The target is protein GrpE, from the Terrabacteria group.

Target sequence: MRDRTNGEERRSGAATEPETTQEAEAPEAAQAASSHRTRAEERIAALDASPARLAEELQELKERLSAAEQEAGEARQQWQRSAADFANYKRRTEQERQATLGLANEMLLLKLLAVVDDFDRALAAMPKELEHLGWIEGVWLVERKLRALLESEGVTPIEAAGKPFNPREHEAVVSEETTTAPEDTVLGELQRGYRIRDRVLRPALVTVAKNPGQAAASGGNE

Starting minibinder sequence: STPTEQLFRYLHSAAARGATVFPRRLFRLLRRAGFTEREARRIVRDAMREQRRARRAAAARARQ

Predicted starting complex, target first:
Amino acid sequence: MRDRTNGEERRSGAATEPETTQEAEAPEAAQAASSHRTRAEERIAALDASPARLAEELQELKERLSAAEQEAGEARQQWQRSAADFANYKRRTEQERQATLGLANEMLLLKLLAVVDDFDRALAAMPKELEHLGWIEGVWLVERKLRALLESEGVTPIEAAGKPFNPREHEAVVSEETTTAPEDTVLGELQRGYRIRDRVLRPALVTVAKNPGQAAASGGNE
Amino acid sequence: STPTEQLFRYLHSAAARGATVFPRRLFRLLRRAGFTEREARRIVRDAMREQRRARRAAAARARQ
């Protein structure tokens, strides 16, 4: 707000005329020596020019109001754009954080699978003479706990041996001629593959049958 | 014998029987099994050499 508008409580004898028109009090007459009109006359003239000056002042106020409204509108639009940009930044940053955490977890799980692989191979290579030892039950309990840990992270094995080769889940490391299995049957598993939830974490590495005399089984086998 | 030695023995035997060995996939298998990069490259090279030898021998027998 620029200025307060003037009140009129002092109006009783303040409108004096001894200035040149004529308010008689000396200070206003001395100021009139430098101009044709006293301050009171200037105030009166302002009031008298009321219709034309008021129209000009109204137009100026309308233009100032319109400019202020336009500036406020532009500020609101900028604020809305900044708010939208911030919302998008927050969403993107959270998405990136979740992706980073997921990638780090998968990298750790892949490293763990190397240890699981060694354990699987050790169990498969266990001499028959050791199968009767009581501590072997403890070893199988550890194997179940490892499997449960993997399952708790959404990691489950890919079934490979005896199945038709599936390039989405299997990778052939060796292709061996045989007469006992259809073409592209998985003969054996060299390294177990795993899924994490709904996708392949790593494919099973397998040997596959090469048997041109017996056609591959249907990909939709059960 | 260790499980790693059994894997190597199987791969060598398969190559000697003329099985098709896929070298990039074999390399990855060996690296995951704990072989160093240098060891894995050597094993892959040797397996491919044995495969070629076995195939040449099979081709020579078929010409008789």
């Amino acid at each position: 707000m620029r200025d307060r508008t003037n009140g009129e409580e002092r109006r009783s004898g303040a409108a004096t005329e001894p200035e040149t028109t004529q308010e008689a009090e000396a200070p206003e007459a001395a100021q009139a020596a430098s101009s044709h009109r006293t301050r009171a006359e200037e105030r009166i003239a302002a009031l008298d020019a009321s219709p034309a000056r008021l129209a000009e002042e109204l137009q100026e106020l309308k233009e100032r109001l319109s400019a202020a409204e336009q500036e406020a509108g532009e500020a609101r639009q900028q604020w809305q754009r900044s708010a939208a940009d911030f919302a998008n930044y927050k969403r993107r940053t959270e998405q990136e954080r979740q992706a980073t955490l997921g990638l780090a977890n998968e990298m750790l799980l892949l490293k763990l699978l190397a240890v699981v692989d060694d354990f699987d191979r050790a169990l498969a290579a266990m001499p028959k003479e050791l199968e009767h030892l009581g501590w072997i039950e403890g070893v199988w309990l550890v194997e179940r706990k490892l499997r449960a840990l993997l399952e708790s992270e959404g990691v489950t094995p890919i079934e490979a041996a005896g199945k038709p080769f599936n390039p989405r889940e299997h990778e052939a490391v060796v292709s061996e001629e045989t007469t006992t299995a259809p073409e592209d049957t998985v003969l054996g598993e060299l390294q177990r593959g795993y899924r994490i939830r709904d996708r392949v974490l790593r494919p099973a590495l397998v040997t596959v049958a090469k048997n041109p005399g017996q056609a591959a089984a249907s990909g939709g086998n059960e | 014998s260790t499980p790693t030695e059994q894997l190597f023995r199987y791969l060598h035997s398969a190559a000697a029987r003329g099985a098709t060995v896929f070298p990039r996939r074999l390399f990855r298998l060996l690296r995951r099994a704990g072989f160093t990069e240098r060891e894995a490259r050597r094993i892959v090279r040797d397996a491919m050499r044995e495969q070629r030898r076995a195939r040449r021998a099979a081709a020579a027998r078929a010409r008789q």

Every structure and outcome here is a prediction, and none comes from a binding experiment.

Q: What happens with F22→Y, which adds a hydroxyl to a ring in the binder's loop?

A: The mutation is computed to be neutral, and the starting design stays. Both rings lie against target A172, V173 and S175, and the backbone hydrogen bond to V173 survives. Contact with target V174 is lost, while binder Y10 trades packing against target T207 for a hydrogen bond to it.

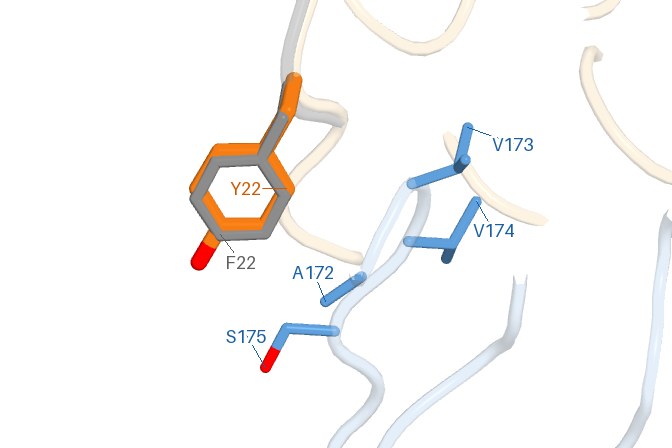
F22→Y, with the old side chain in gray, the new one in orange and target A172, V173, V174 and S175 in blue. Dashes in these pictures mark polar contacts in a single prediction; some don't hold up in repeat predictions, and the text doesn't count them.

Q: How does A19→R, in the same loop, fare?

A: It is computed to be strongly unfavorable. The small alanine rests against target E176. Arginine might seem a natural partner for that acid, but the variant cannot be placed reliably on the target, so no contacts explain the result.

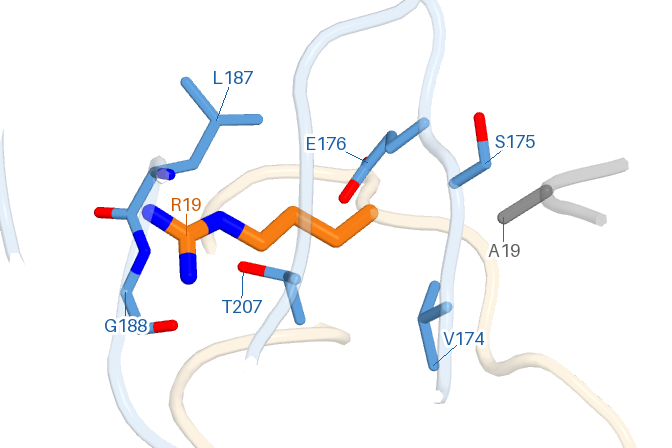
A19→R laid onto the earlier design's pose, near target V174, S175 and E176.

Q: What about R25→M, in the binder's second helix?

A: The computed effect is negligible. Methionine gives up arginine's hydrogen bond to the backbone of target A172 and lies against E171, A172 and V173. That bond appears dispensable, or else the added packing offsets it.

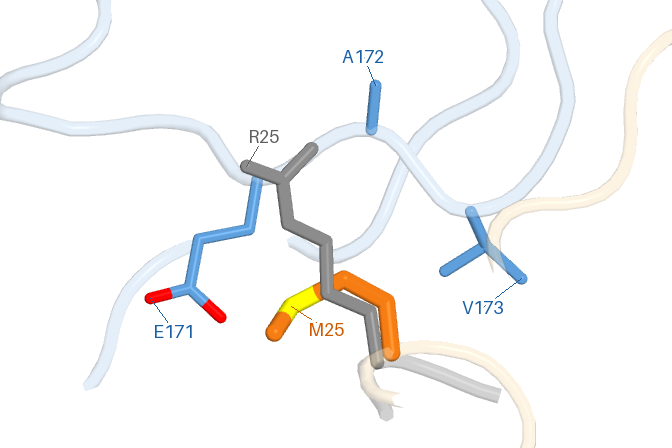
R25→M beside target E171, A172 and V173.

Q: What does an aromatic ring in the loop, A19→F, do?

A: This trial is computed to be about even with the start. The ring contacts target V174 instead of E176, and the binder shifts. Its first helix gains contacts, while its L29 loses packing against target L190 and Q191, so gains and losses may cancel. Size alone seems not to explain the arginine result here.

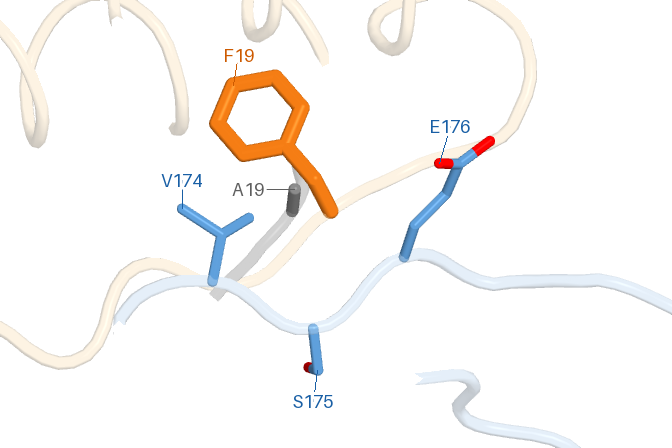
A19→F with target V174, S175 and E176.

Q: How does the first helix respond to L7→W?

A: The change is computed to be highly unfavorable. Leucine only grazes target L190, yet with tryptophan no dependable binding arrangement emerges. The bulky ring may crowd the interface or disturb the binder's own fold.

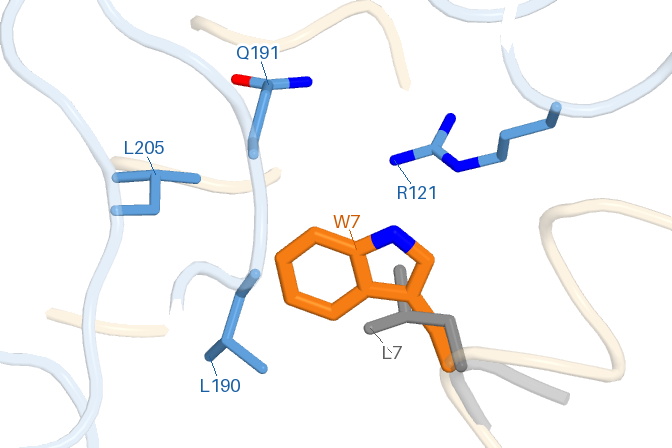
L7→W near target R121, L190, Q191 and L205.

Q: What follows from R28→P, in the second helix?

A: Proline is computed to be strongly unfavorable. Arginine forms a salt bridge with target E171, and the variant's placement is uncertain. Proline removes the charge and also lacks the backbone NH that a helix uses for hydrogen bonding. Either loss could contribute.

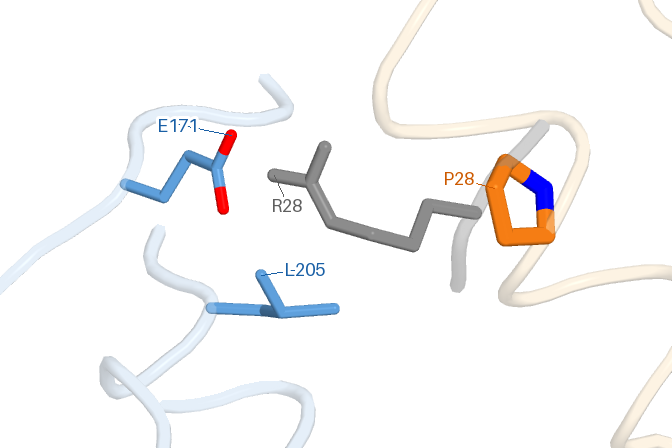
R28→P with target E171 and L205.

Q: What comes of lengthening a first-helix side chain with A14→M?

A: It is computed to be unfavorable. Alanine hardly reaches target V174, whereas methionine presses against V174 and T207, and binder R25 gains a salt bridge to target E171. However, binder Y10 loses its packing against T207, so methionine may be displacing a useful neighbor.

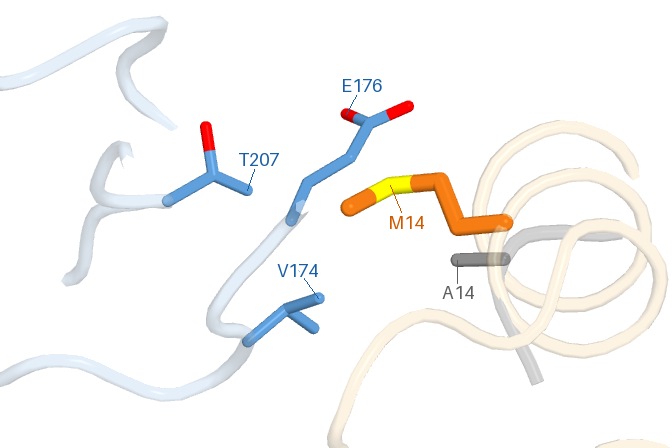
A14→M among target V174, E176 and T207.

Q: And shortening one in the second helix with L29→V?

A: This mutation is computed to be unfavorable. Leucine reaches target L190, Q191 and L205, while the valine variant has no trustworthy docked model. Valine is probably too short for this largely hydrophobic patch, and it is generally less at home in a helix.

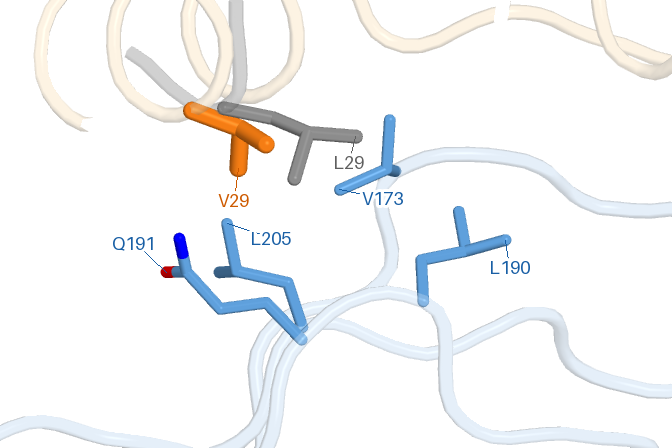
L29→V superimposed on the earlier design's pose, with target V173, L190, Q191 and L205.

Q: How does Y10→H, a ring swap in the first helix, turn out?

A: The swap is computed to be unfavorable. Tyrosine lies across target L190 and T207, and with histidine the binder's position becomes unclear. The smaller, more polar ring may cover that surface less well.

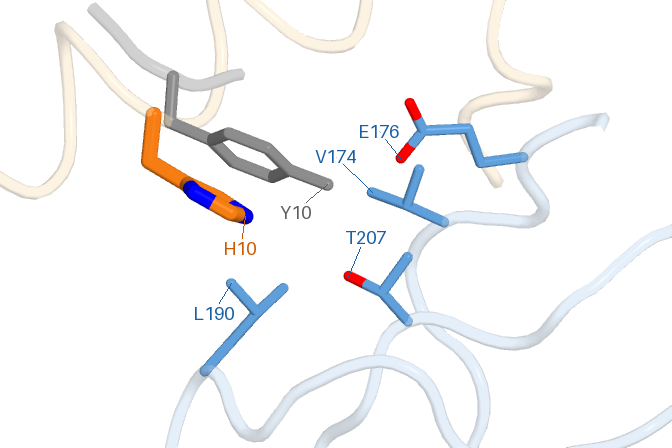
Y10→H near target V174, E176, L190 and T207.

Q: What is the effect of L7→F, also in the first helix?

A: Like tryptophan, phenylalanine is computed to be very unfavorable. Leucine's light touch on target L190 again gives way to an unreliable model. Two aromatics with the same result suggest that this position has little room for a ring.

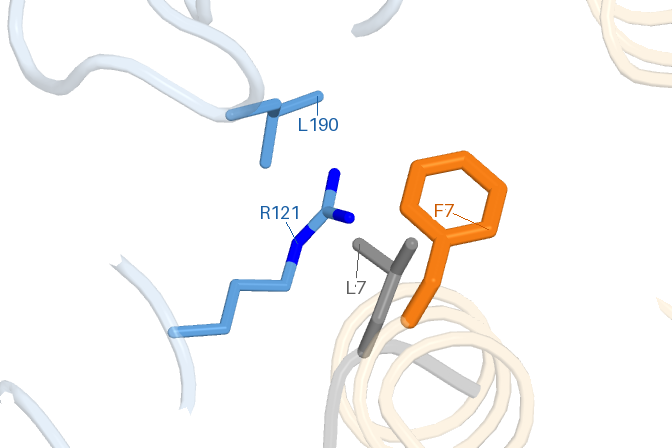
L7→F beside target R121 and L190.

Q: What does A33→R do in the second helix?

A: It is computed to be strongly favorable, and this variant becomes the best design so far. Alanine scarcely meets target R121. Arginine lies against it and hydrogen bonds to the backbone of target L190, although binder Y10 loses its packing on L190. The longer reach apparently outweighs the cost of bringing two positive charges together.

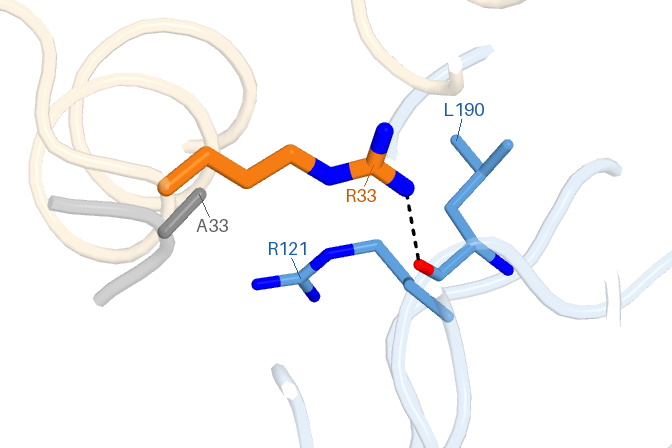
A33→R with target R121 and L190.

Q: With A33→R carried forward, how does Y10→E fare in the first helix?

A: Glutamate is computed to be strongly unfavorable. In the best design so far, the tyrosine covers target V174 and T207 and hydrogen bonds to E176. The variant cannot be docked with confidence, plausibly because it loses the ring and puts a negative charge near that target acid.

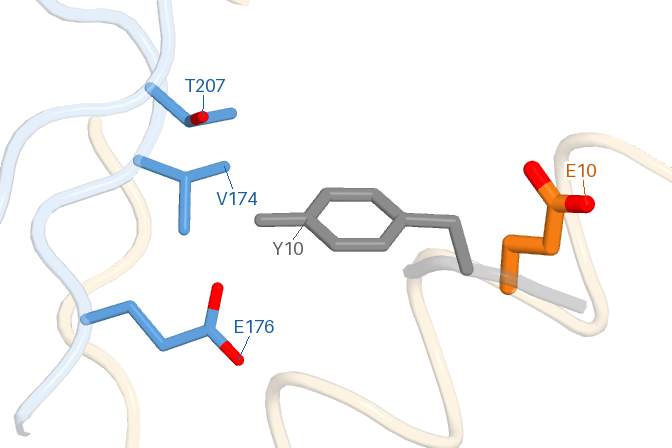
Y10→E laid onto the earlier design's pose, by target V174, E176 and T207.

Q: What about R32→K, exchanging basic residues in the second helix?

A: The exchange is computed to be unfavorable. Arginine hydrogen bonds to target Q191, which lysine only brushes. Since the charge is unchanged, arginine's reach and hydrogen-bonding geometry are probably what count.

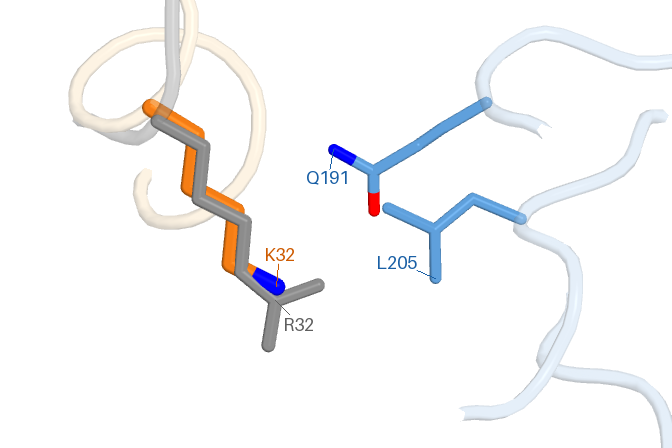
R32→K near target Q191 and L205.

Q: What happens next door with R33→W?

A: The mutation is computed to be neutral, so arginine stays. Tryptophan still lies against target R121, without the like-charge pairing or the hydrogen bond to target L190, and binder F22 loses contact with target V174. Both large residues pack against R121, which suggests that this is their advantage over alanine.

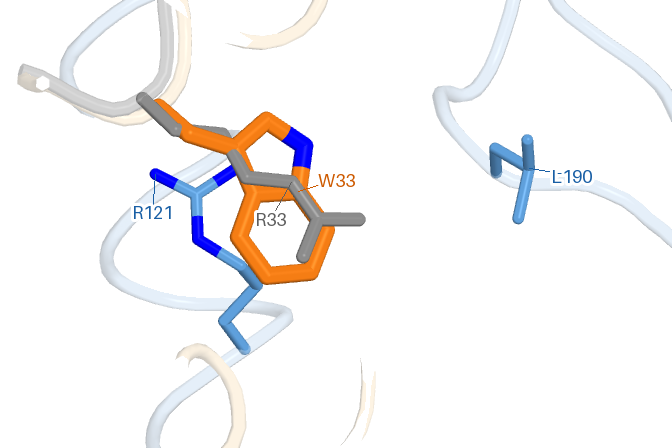
R33→W beside target R121 and L190.

Q: How does removing a second-helix side chain, R25→G, turn out?

A: It is computed to be favorable and joins A33→R in the best design so far. Glycine loses the hydrogen bond to target A172 and the packing against V173, leaving only faint contacts. Meanwhile, binder R24 gains a salt bridge to target E171, binder R28 settles against that same acid, and binder Y10 packs against target E176. Since methionine made no difference earlier, the gain may come from clearing space for neighbors.

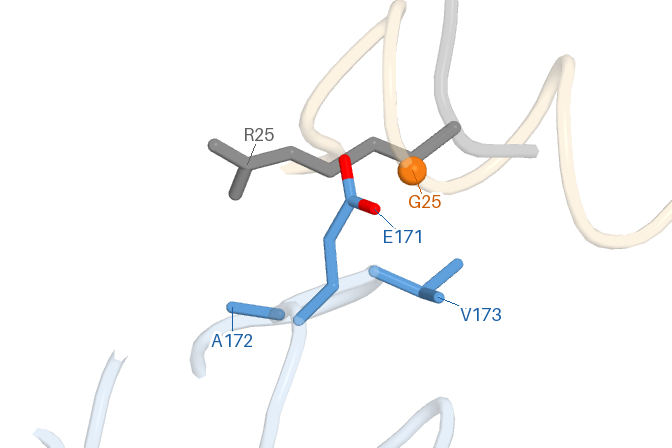
R25→G with target E171, A172 and V173.

Q: What does L29→E, further along that helix, do to this design?

A: The result is computed to be highly unfavorable. Leucine sits against target L190 and L205, and the glutamate variant finds no convincing position. Burying a charge against two leucines is likely costly. Together with the valine trial, this suggests that both length and hydrophobicity matter.

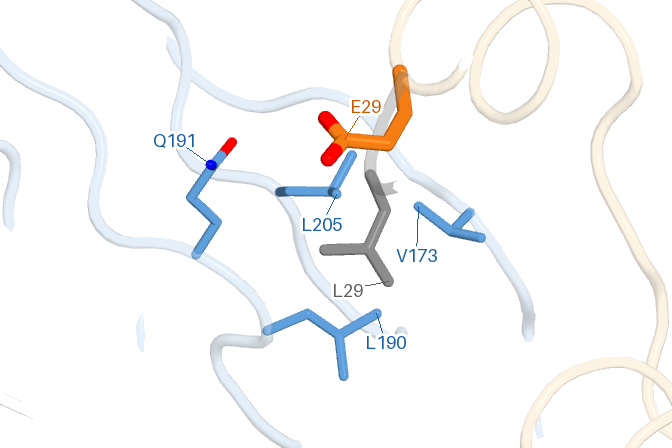
L29→E overlaid on the earlier design's pose, with target V173, L190, Q191 and L205.

Q: How does L26→Y, in the same helix, compare?

A: Tyrosine is computed to be unfavorable, so leucine stays. Both side chains rest against target V173, and the contacts do not explain the difference.

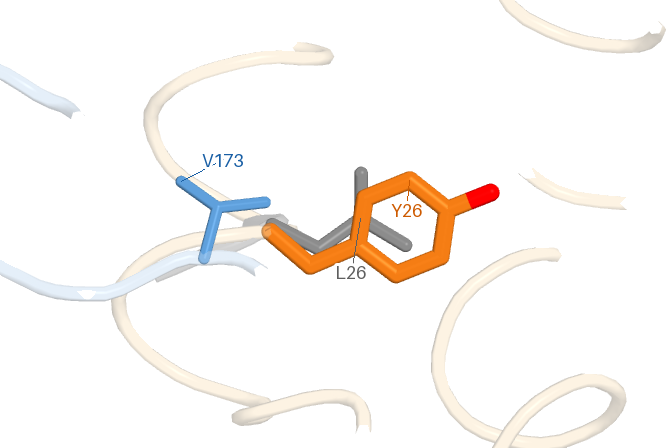
L26→Y beside target V173.

The best design overall is R25→G/A33→R, computed to be strongly favorable relative to the start.

Its sequence: STPTEQLFRYLHSAAARGATVFPRGLFRLLRRRGFTEREARRIVRDAMREQRRARRAAAARARQ

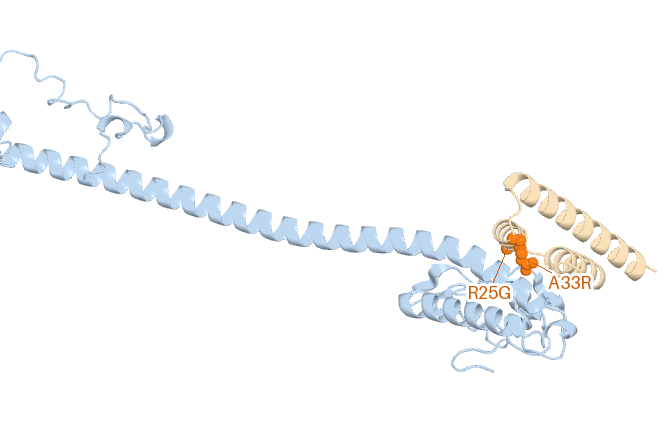
The whole final complex, with the target in pale blue, the binder in pale orange and the side chains that differ from the start as orange spheres.

The predictions favor a binder whose loop pairs with the target's backbone, binder T20 with target S175 and binder F22 with target V173. Either phenylalanine or tyrosine suits position 22. Around that loop, they favor tyrosine at binder position 10 against target E176, L190 and T207, leucine at 26 against target V173, and leucine at 29 against target L190 and L205.

Arginines supply much of the polar interface. Binder R17 pairs with target E176, and binder R24 and R28 with target E171, although positions 17 and 24 are not varied here. At binder position 32, arginine is preferred to lysine for reaching target Q191. Position 33 favors a side chain large enough to lie against target R121, either arginine or tryptophan, while position 25 does best with glycine.

On the binder, the predictions argue against aromatic rings at 7, histidine or glutamate at 10, methionine at 14, arginine at 19, tyrosine at 26, proline at 28, and a shorter or acidic side chain at 29.